# Fitting a helical minibinder to PemK

How does a small helical protein grip a surface where greasy side chains lie beside charged ones? It must cover the hydrocarbon without stranding polar groups that were content in water. That was the problem posed by PemK, a growth inhibitor from Mycobacteriaceae.

The target sequence: MALKTIQYRGVYQVLDTDLRLHPHPDDRNQKDTNKKRYFVVLSNREVCYSDDWKYVVGCPTSTDDDQATEYCVHAPKGAGNLPQDCWIRVPAVQPLDKSVLHKGQYCGELKGDPRERLEEAIVDMIGLLT

The starting 83-residue binder: NDFDEFQLAFQTQLEIEAIEVLIEHSERYGISDEDLEVLKEIFKKLLKALESGDFEEMKELLNDKKLKKILKEANKVLKKRRQ

Predicted complex (target, then binder):
Amino acid sequence: MALKTIQYRGVYQVLDTDLRLHPHPDDRNQKDTNKKRYFVVLSNREVCYSDDWKYVVGCPTSTDDDQATEYCVHAPKGAGNLPQDCWIRVPAVQPLDKSVLHKGQYCGELKGDPRERLEEAIVDMIGLLT
Amino acid sequence: NDFDEFQLAFQTQLEIEAIEVLIEHSERYGISDEDLEVLKEIFKKLLKALESGDFEEMKELLNDKKLKKILKEANKVLKKRRQ
């Protein structure tokens, strides 16, 4: 069975348990193994399309406005076929095994203004690290 | 060890994305023609190092002083434009 290509700037629905998430204070004593959220792929096209590289990098999303920080990027409903407004949590950028995306659900490609703001946030964040 | 290599590959991917954005939008970030050539050269080397798993090369390229200077300057332009 051939692995499907990971979509550049793709939006995927994945299980929370497959992600590294900072617990919300209200939820820190609970773990829902069936809860899902969206993840936005940041890796370049060569990494996304390669069968030789097992990981991508990307950002989880959240609908919780209270956890939005300066570097989080607002994604309106319909961006990447997202079903509702959310925040792309750039400070939570993390590696993810491609197998998690393969077992998840592809939603759509992030385009337009939210994509441009995400790319600017990447440059901004790297500038802080250097 | 696997953790150090994983962290290095992660950082390399993130740097590759930042560099690609700067190359594609060089005028927007005030990138000189000289600096653009530096970015293109480092971009190629980072991609090759990532693809081949050359962790020592990744480490050297990520610490390149010209790259660090270019990224700082681009970040200043981005912040000035946001005002």

Every structure and outcome here came from prediction, and none was measured. Each design was compared with its parent, the best binder up to that point.

## 1. L14->Q

Summary for L14->Q: a large predicted setback. In the binder's first helix, leucine had nestled against target V93, M125 and I126. With glutamine, the binder could not be placed reliably, perhaps because a polar amide suited those greasy neighbors poorly.

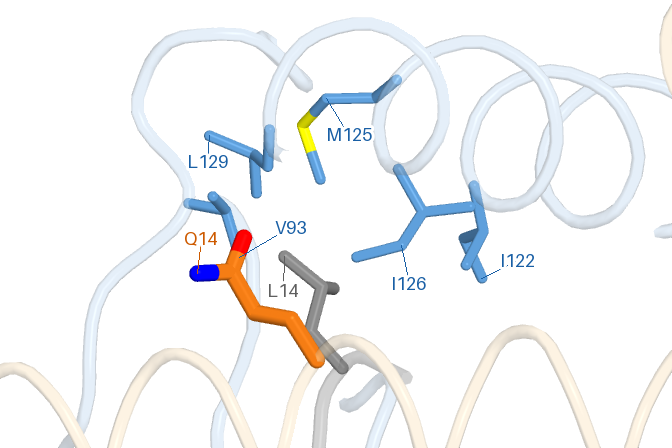
L14->Q near target V93, M125 and I126, with the old side chain gray, the new one orange and target residues blue. In every panel, a dashed line is a polar contact in that particular model; the text counts only contacts that most of the models share.

## 2. L14->W

With L14->W, binding was expected to decrease relative to the parent. Again the binding geometry was uncertain. Tryptophan offered plenty of hydrophobic surface, so its bulk or shape was the likelier difficulty.

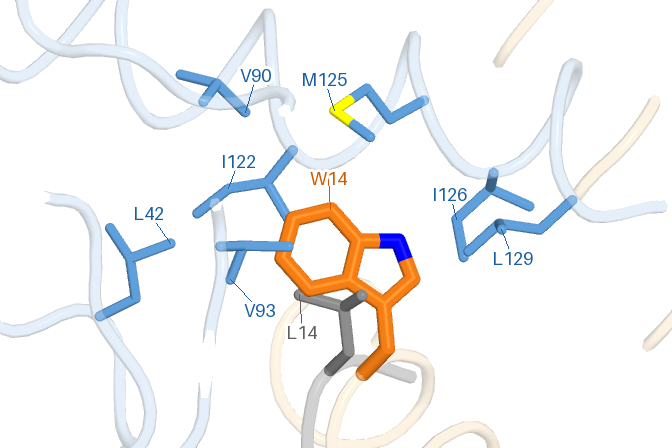
L14->W among target V93, I122, M125 and I126.

## 3. F10->W + R28->V

According to the model, F10->W + R28->V likely diminished binding. On helix 1, phenylalanine had covered target V57, V93, Q94 and P95, whereas tryptophan kept only V57 and P95. In the binder's loop, valine gave up arginine's salt bridge to target E120. Either loss could have mattered.

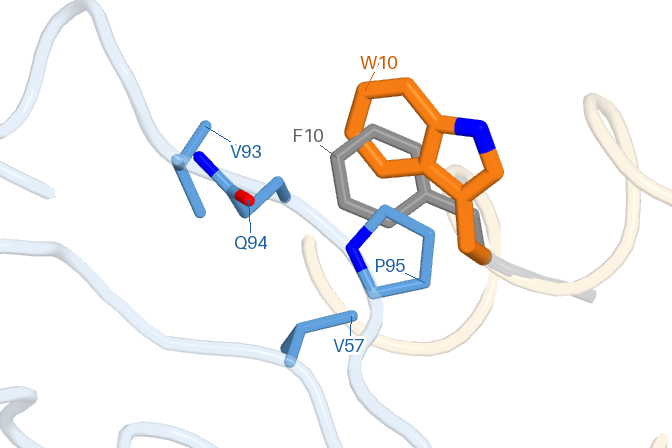
F10->W with target V57, V93, Q94 and P95.

## 4. L14->F + A18->I

In the L14->F + A18->I variant, the predicted interaction was weakened. Both substitutions enlarged side chains facing target I126, and no dependable arrangement emerged. Crowding was plausible, but could not be assigned to either one.

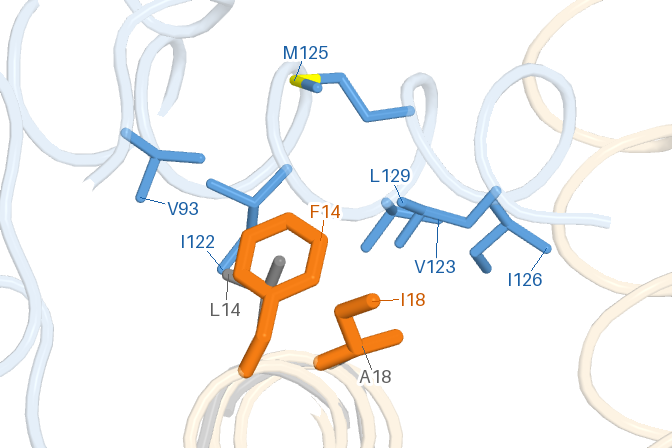
L14->F + A18->I near target V93, V123, M125 and I126.

## 5. E17->W

E17->W, in helix 1, strongly disfavored binding in the model. Glutamate had formed a salt bridge with target R9, hydrogen-bonded to the target's N44 backbone and lain against its L42 and S43. Tryptophan could not reproduce that charged network, which may explain why the binder's placement became uncertain.

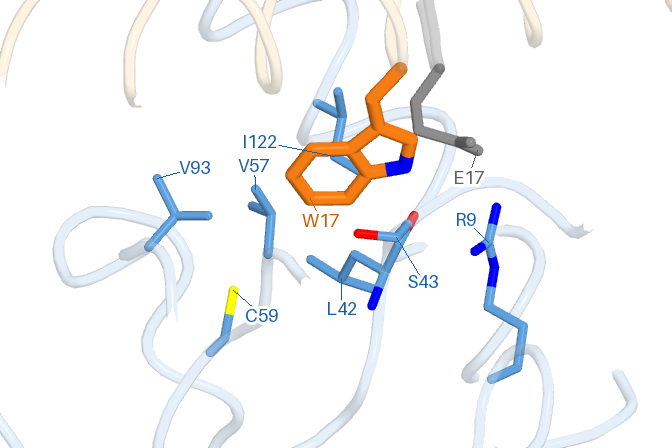
E17->W near target R9, L42 and S43.

## 6. Y29->M

Summary for Y29->M: a neutral change in predicted binding. The loop tyrosine had rested on target V123, while methionine only grazed target E120. The ring's contact seemed dispensable in this parent, which was retained.

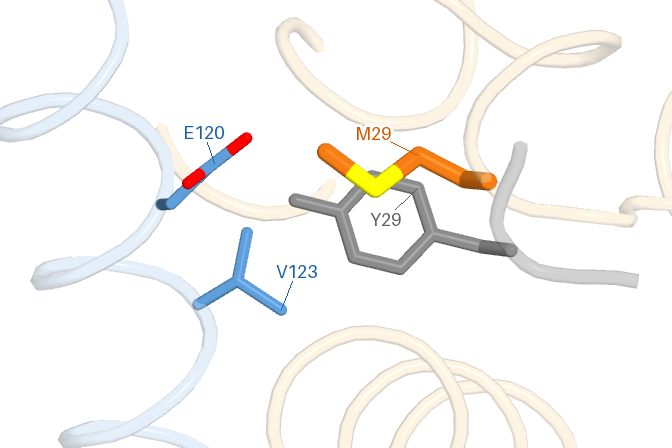
Y29->M beside target E120 and V123.

## 7. N1->G + E24->A

With N1->G + E24->A, binding was expected to increase. Neither position touched the target consistently, before or after, so contacts did not explain the gain. Alanine may have steadied helix 1, but the substitutions were never separated. Both were carried forward.

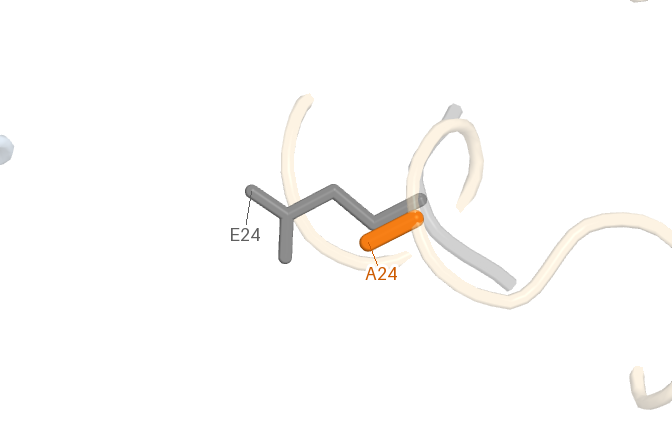
E24->A, with no target residue close enough to draw.

## 8. F10->Y

By the model's account, F10->Y likely diminished binding. Tyrosine kept target Q94 and P95 but lost V57 and V93. Like tryptophan earlier, it missed V93, suggesting that this patch suited a ring without extra bulk or polarity.

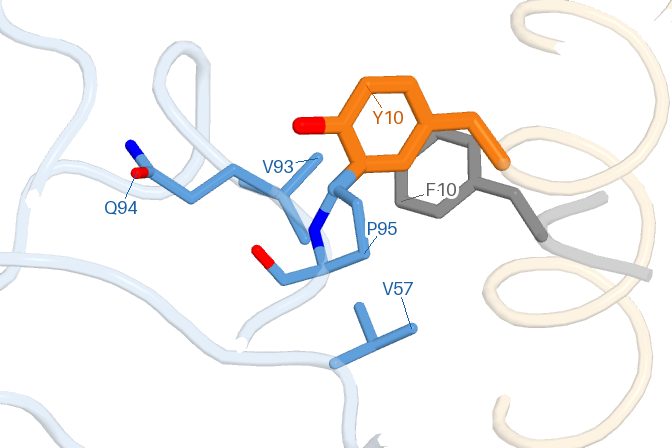
F10->Y with target V57, V93, Q94 and P95.

## 9. L78->I

In the L78->I variant, the modelled interaction was strengthened. On helix 4, isoleucine kept leucine's contacts with target E120 and D124 and added V123. Binder A18 also reached that valine, and binder Y29 gained a hydrogen bond to target E120, although binder R28 lost a salt bridge to target E116. Branching nearer the backbone apparently improved the fit, and this design became the parent.

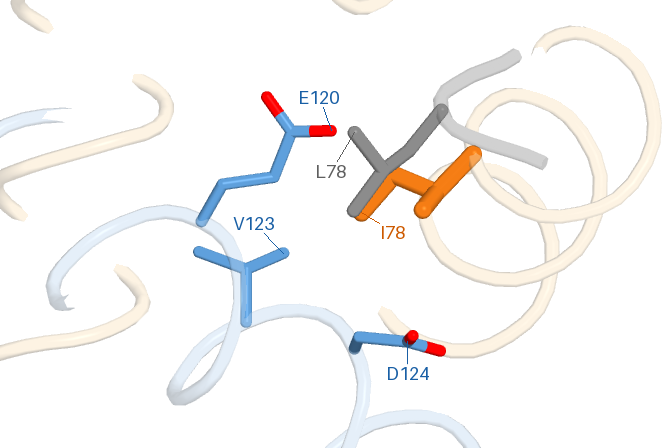
L78->I against target E120, V123 and D124.

## 10. L47->Y + N75->A

L47->Y + N75->A was predicted to disfavor binding. On helix 2, tyrosine leaned on target E46, which leucine had only brushed. On helix 4, alanine still touched target D124 but lacked asparagine's hydrogen bonds to its side chain and backbone. That loss was a plausible cause, though not an isolated one.

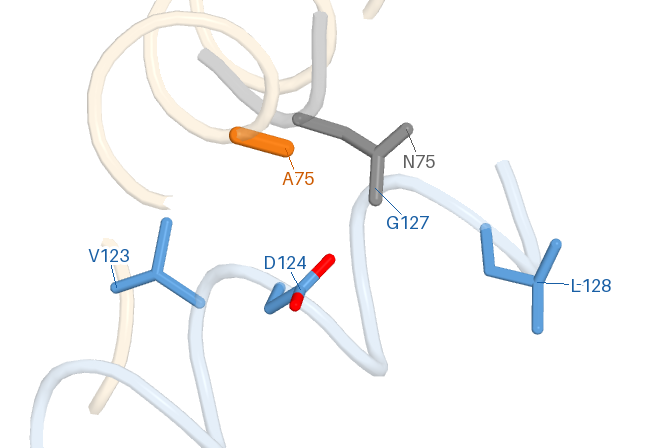
N75->A near target D124, G127 and L128.

## 11. F6->N + L14->I

Summary for F6->N + L14->I: a predicted setback. Near the start of helix 1, asparagine abandoned phenylalanine's contacts with target Y55 and P95. Isoleucine kept leucine's partners, target V93 and I126, though binder E15 slipped off the latter. Keeping partners need not mean keeping the fit, so neither substitution could be cleared.

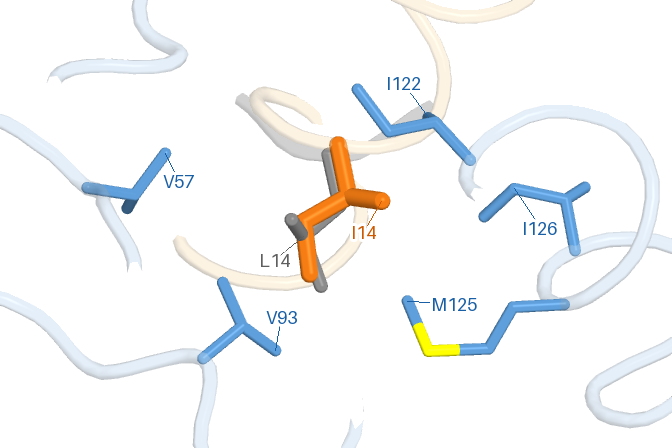
L14->I among target V57, V93, M125 and I126.

## 12. I78->W

With I78->W, binding was expected to fall below the parent's. Tryptophan touched target E120 but lost V123 and D124, and binder Y29 lost its hydrogen bond to target E120. The broad ring probably sat less well against the target helix than compact isoleucine.

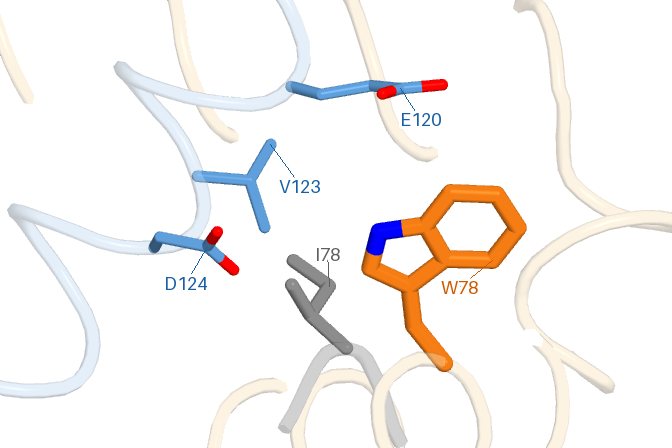
I78->W beside target E120, V123 and D124.

## 13. Y29->A + L47->K

The model indicated that Y29->A + L47->K likely diminished binding sharply. Lysine gained a salt bridge to target E46, while alanine surrendered tyrosine's hydrogen bond and contact with target E120. Several helix 1 contacts also vanished. Whichever substitution was responsible, the new charge pair did not compensate.

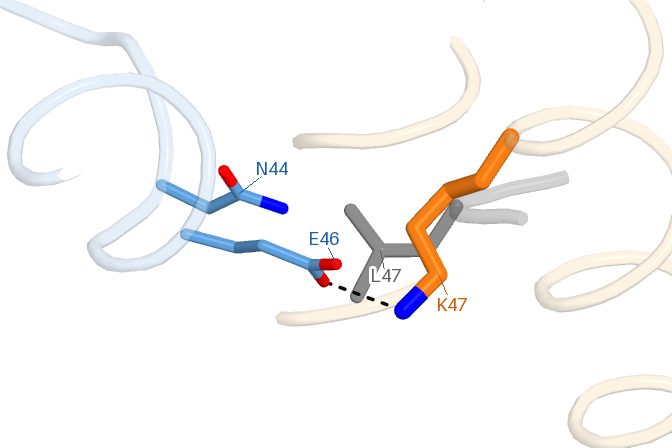
L47->K near target N44 and E46.

## 14. L47->F

In the L47->F variant, the predicted interaction was preserved. Phenylalanine reached target E46, V47 and W53, where leucine had made only glancing contact. However, binder F6, A9 and Q13 lost contact with target Y55, W53 and V47, respectively. Gains and losses seemingly cancelled, and the parent stayed.

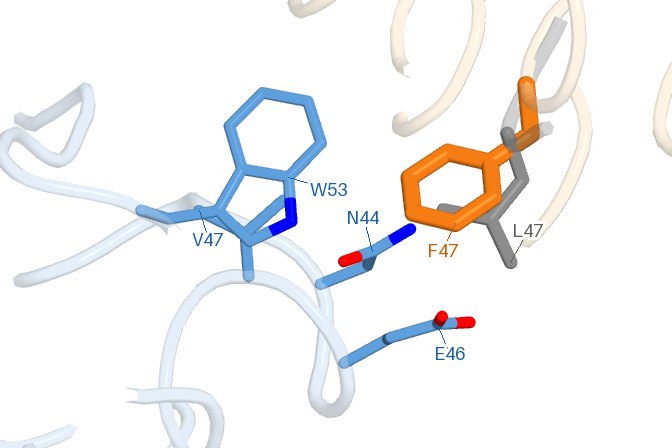
L47->F with target E46, V47 and W53.

## 15. Q13->E

Q13->E, in helix 1, disfavored binding in the model. Glutamate kept glutamine's hydrogen bond to target S43 and its contacts with target V47 and V57. Some contacts elsewhere faded, but the likelier cost was placing a charge beside those valines, where a neutral amide had been.

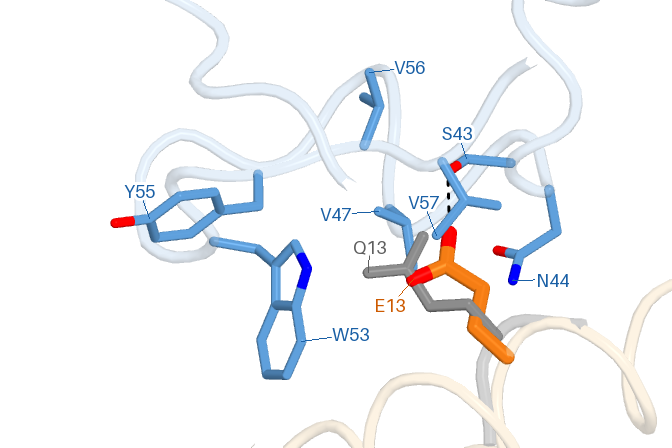
Q13->E near target S43, V47 and V57.

## 16. E20->F + I78->A

Summary for E20->F + I78->A: a large predicted setback. On helix 1, phenylalanine settled against target Y8, which glutamate had only skimmed. Alanine kept target V123 and D124 but lost E120, and binder R28 and Y29 lost their polar links to that glutamate. A loosened grip there was a reasonable suspect, although the pairing left the cause open.

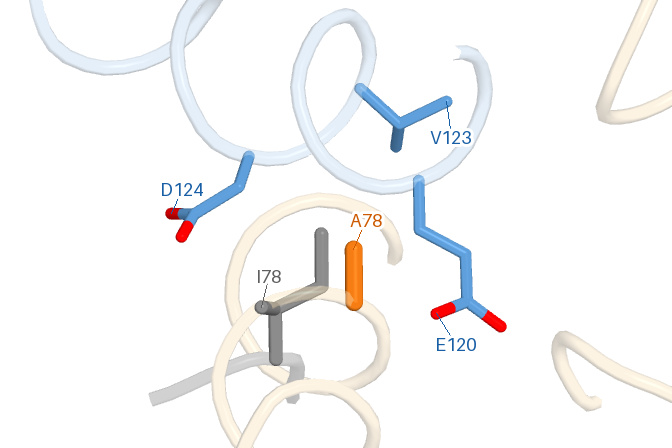
I78->A facing target E120, V123 and D124.

## 17. N75->H

With N75->H, binding was expected to increase over the parent. Histidine kept asparagine's hydrogen bonds to target D124 and its contact with G127, and also reached target L128. Its polar ring apparently added surface while preserving those bonds, outweighing a lost hydrogen bond between binder K79 and target Y71. This substitution was carried forward.

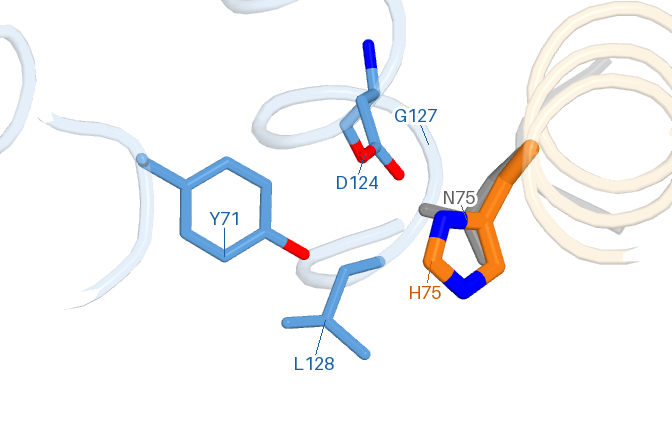
N75->H with target Y71, D124, G127 and L128.

## 18. F6->M

According to the model, F6->M likely had little effect on binding, and the parent was kept. Methionine made no lasting contact in place of phenylalanine's with target Y55 and P95. Those contacts thus seemed expendable, which shifted suspicion in design 11 toward L14->I without settling the matter.

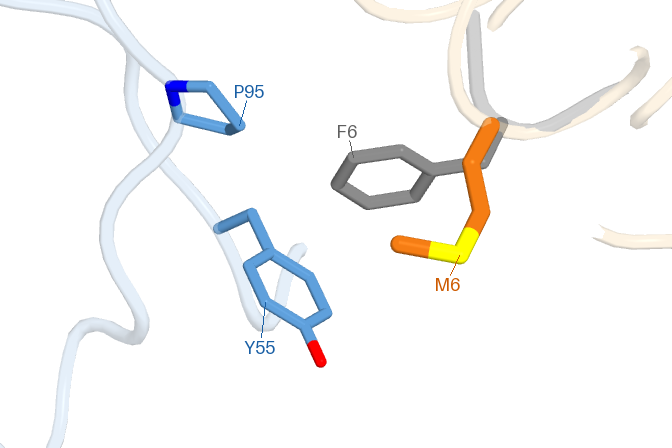
F6->M near target Y55 and P95.

## What this target wanted

The best binder was design 17, carrying N1->G + E24->A + N75->H + L78->I. It was predicted to bind far better than the starting design, with a confidently modelled interface.

Its sequence: GDFDEFQLAFQTQLEIEAIEVLIAHSERYGISDEDLEVLKEIFKKLLKALESGDFEEMKELLNDKKLKKILKEAHKVIKKRRQ

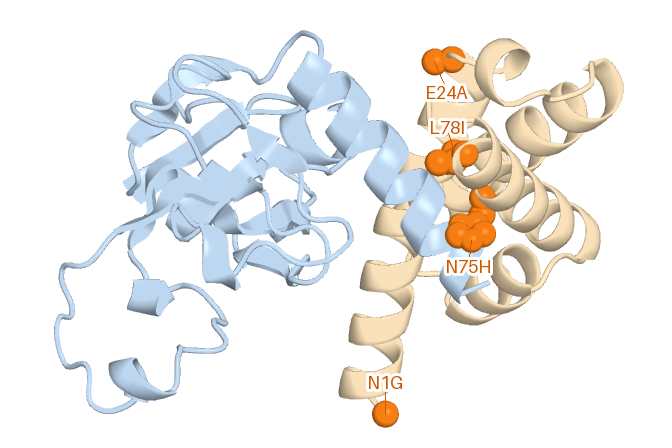
The final complex, with the target pale blue, the binder pale orange and side chains that differ from the start as orange spheres.

On helix 1, the predictions favored closely fitted hydrophobic side chains: phenylalanine at binder position 10, over target V57 and V93, and leucine at 14, against target V93 and I126. Beside them, they favored neutral glutamine at 13 for target S43, and glutamate at 17 for target R9 and the N44 backbone.

On helix 4, they favored compact, branched isoleucine at 78, against target V123, and histidine at 75, hydrogen-bonding to target D124. Binder R28, Y29 and R81 supplied polar partners for target E120, though their individual worth remained uncertain. Binder positions 6 and 47 each tolerated another hydrophobic residue without gain.

The predictions argued against larger rings at binder positions 10, 14 and 78, a polar side chain at 14, a negative charge at 13, and trading the glutamate at 17 for hydrophobic bulk.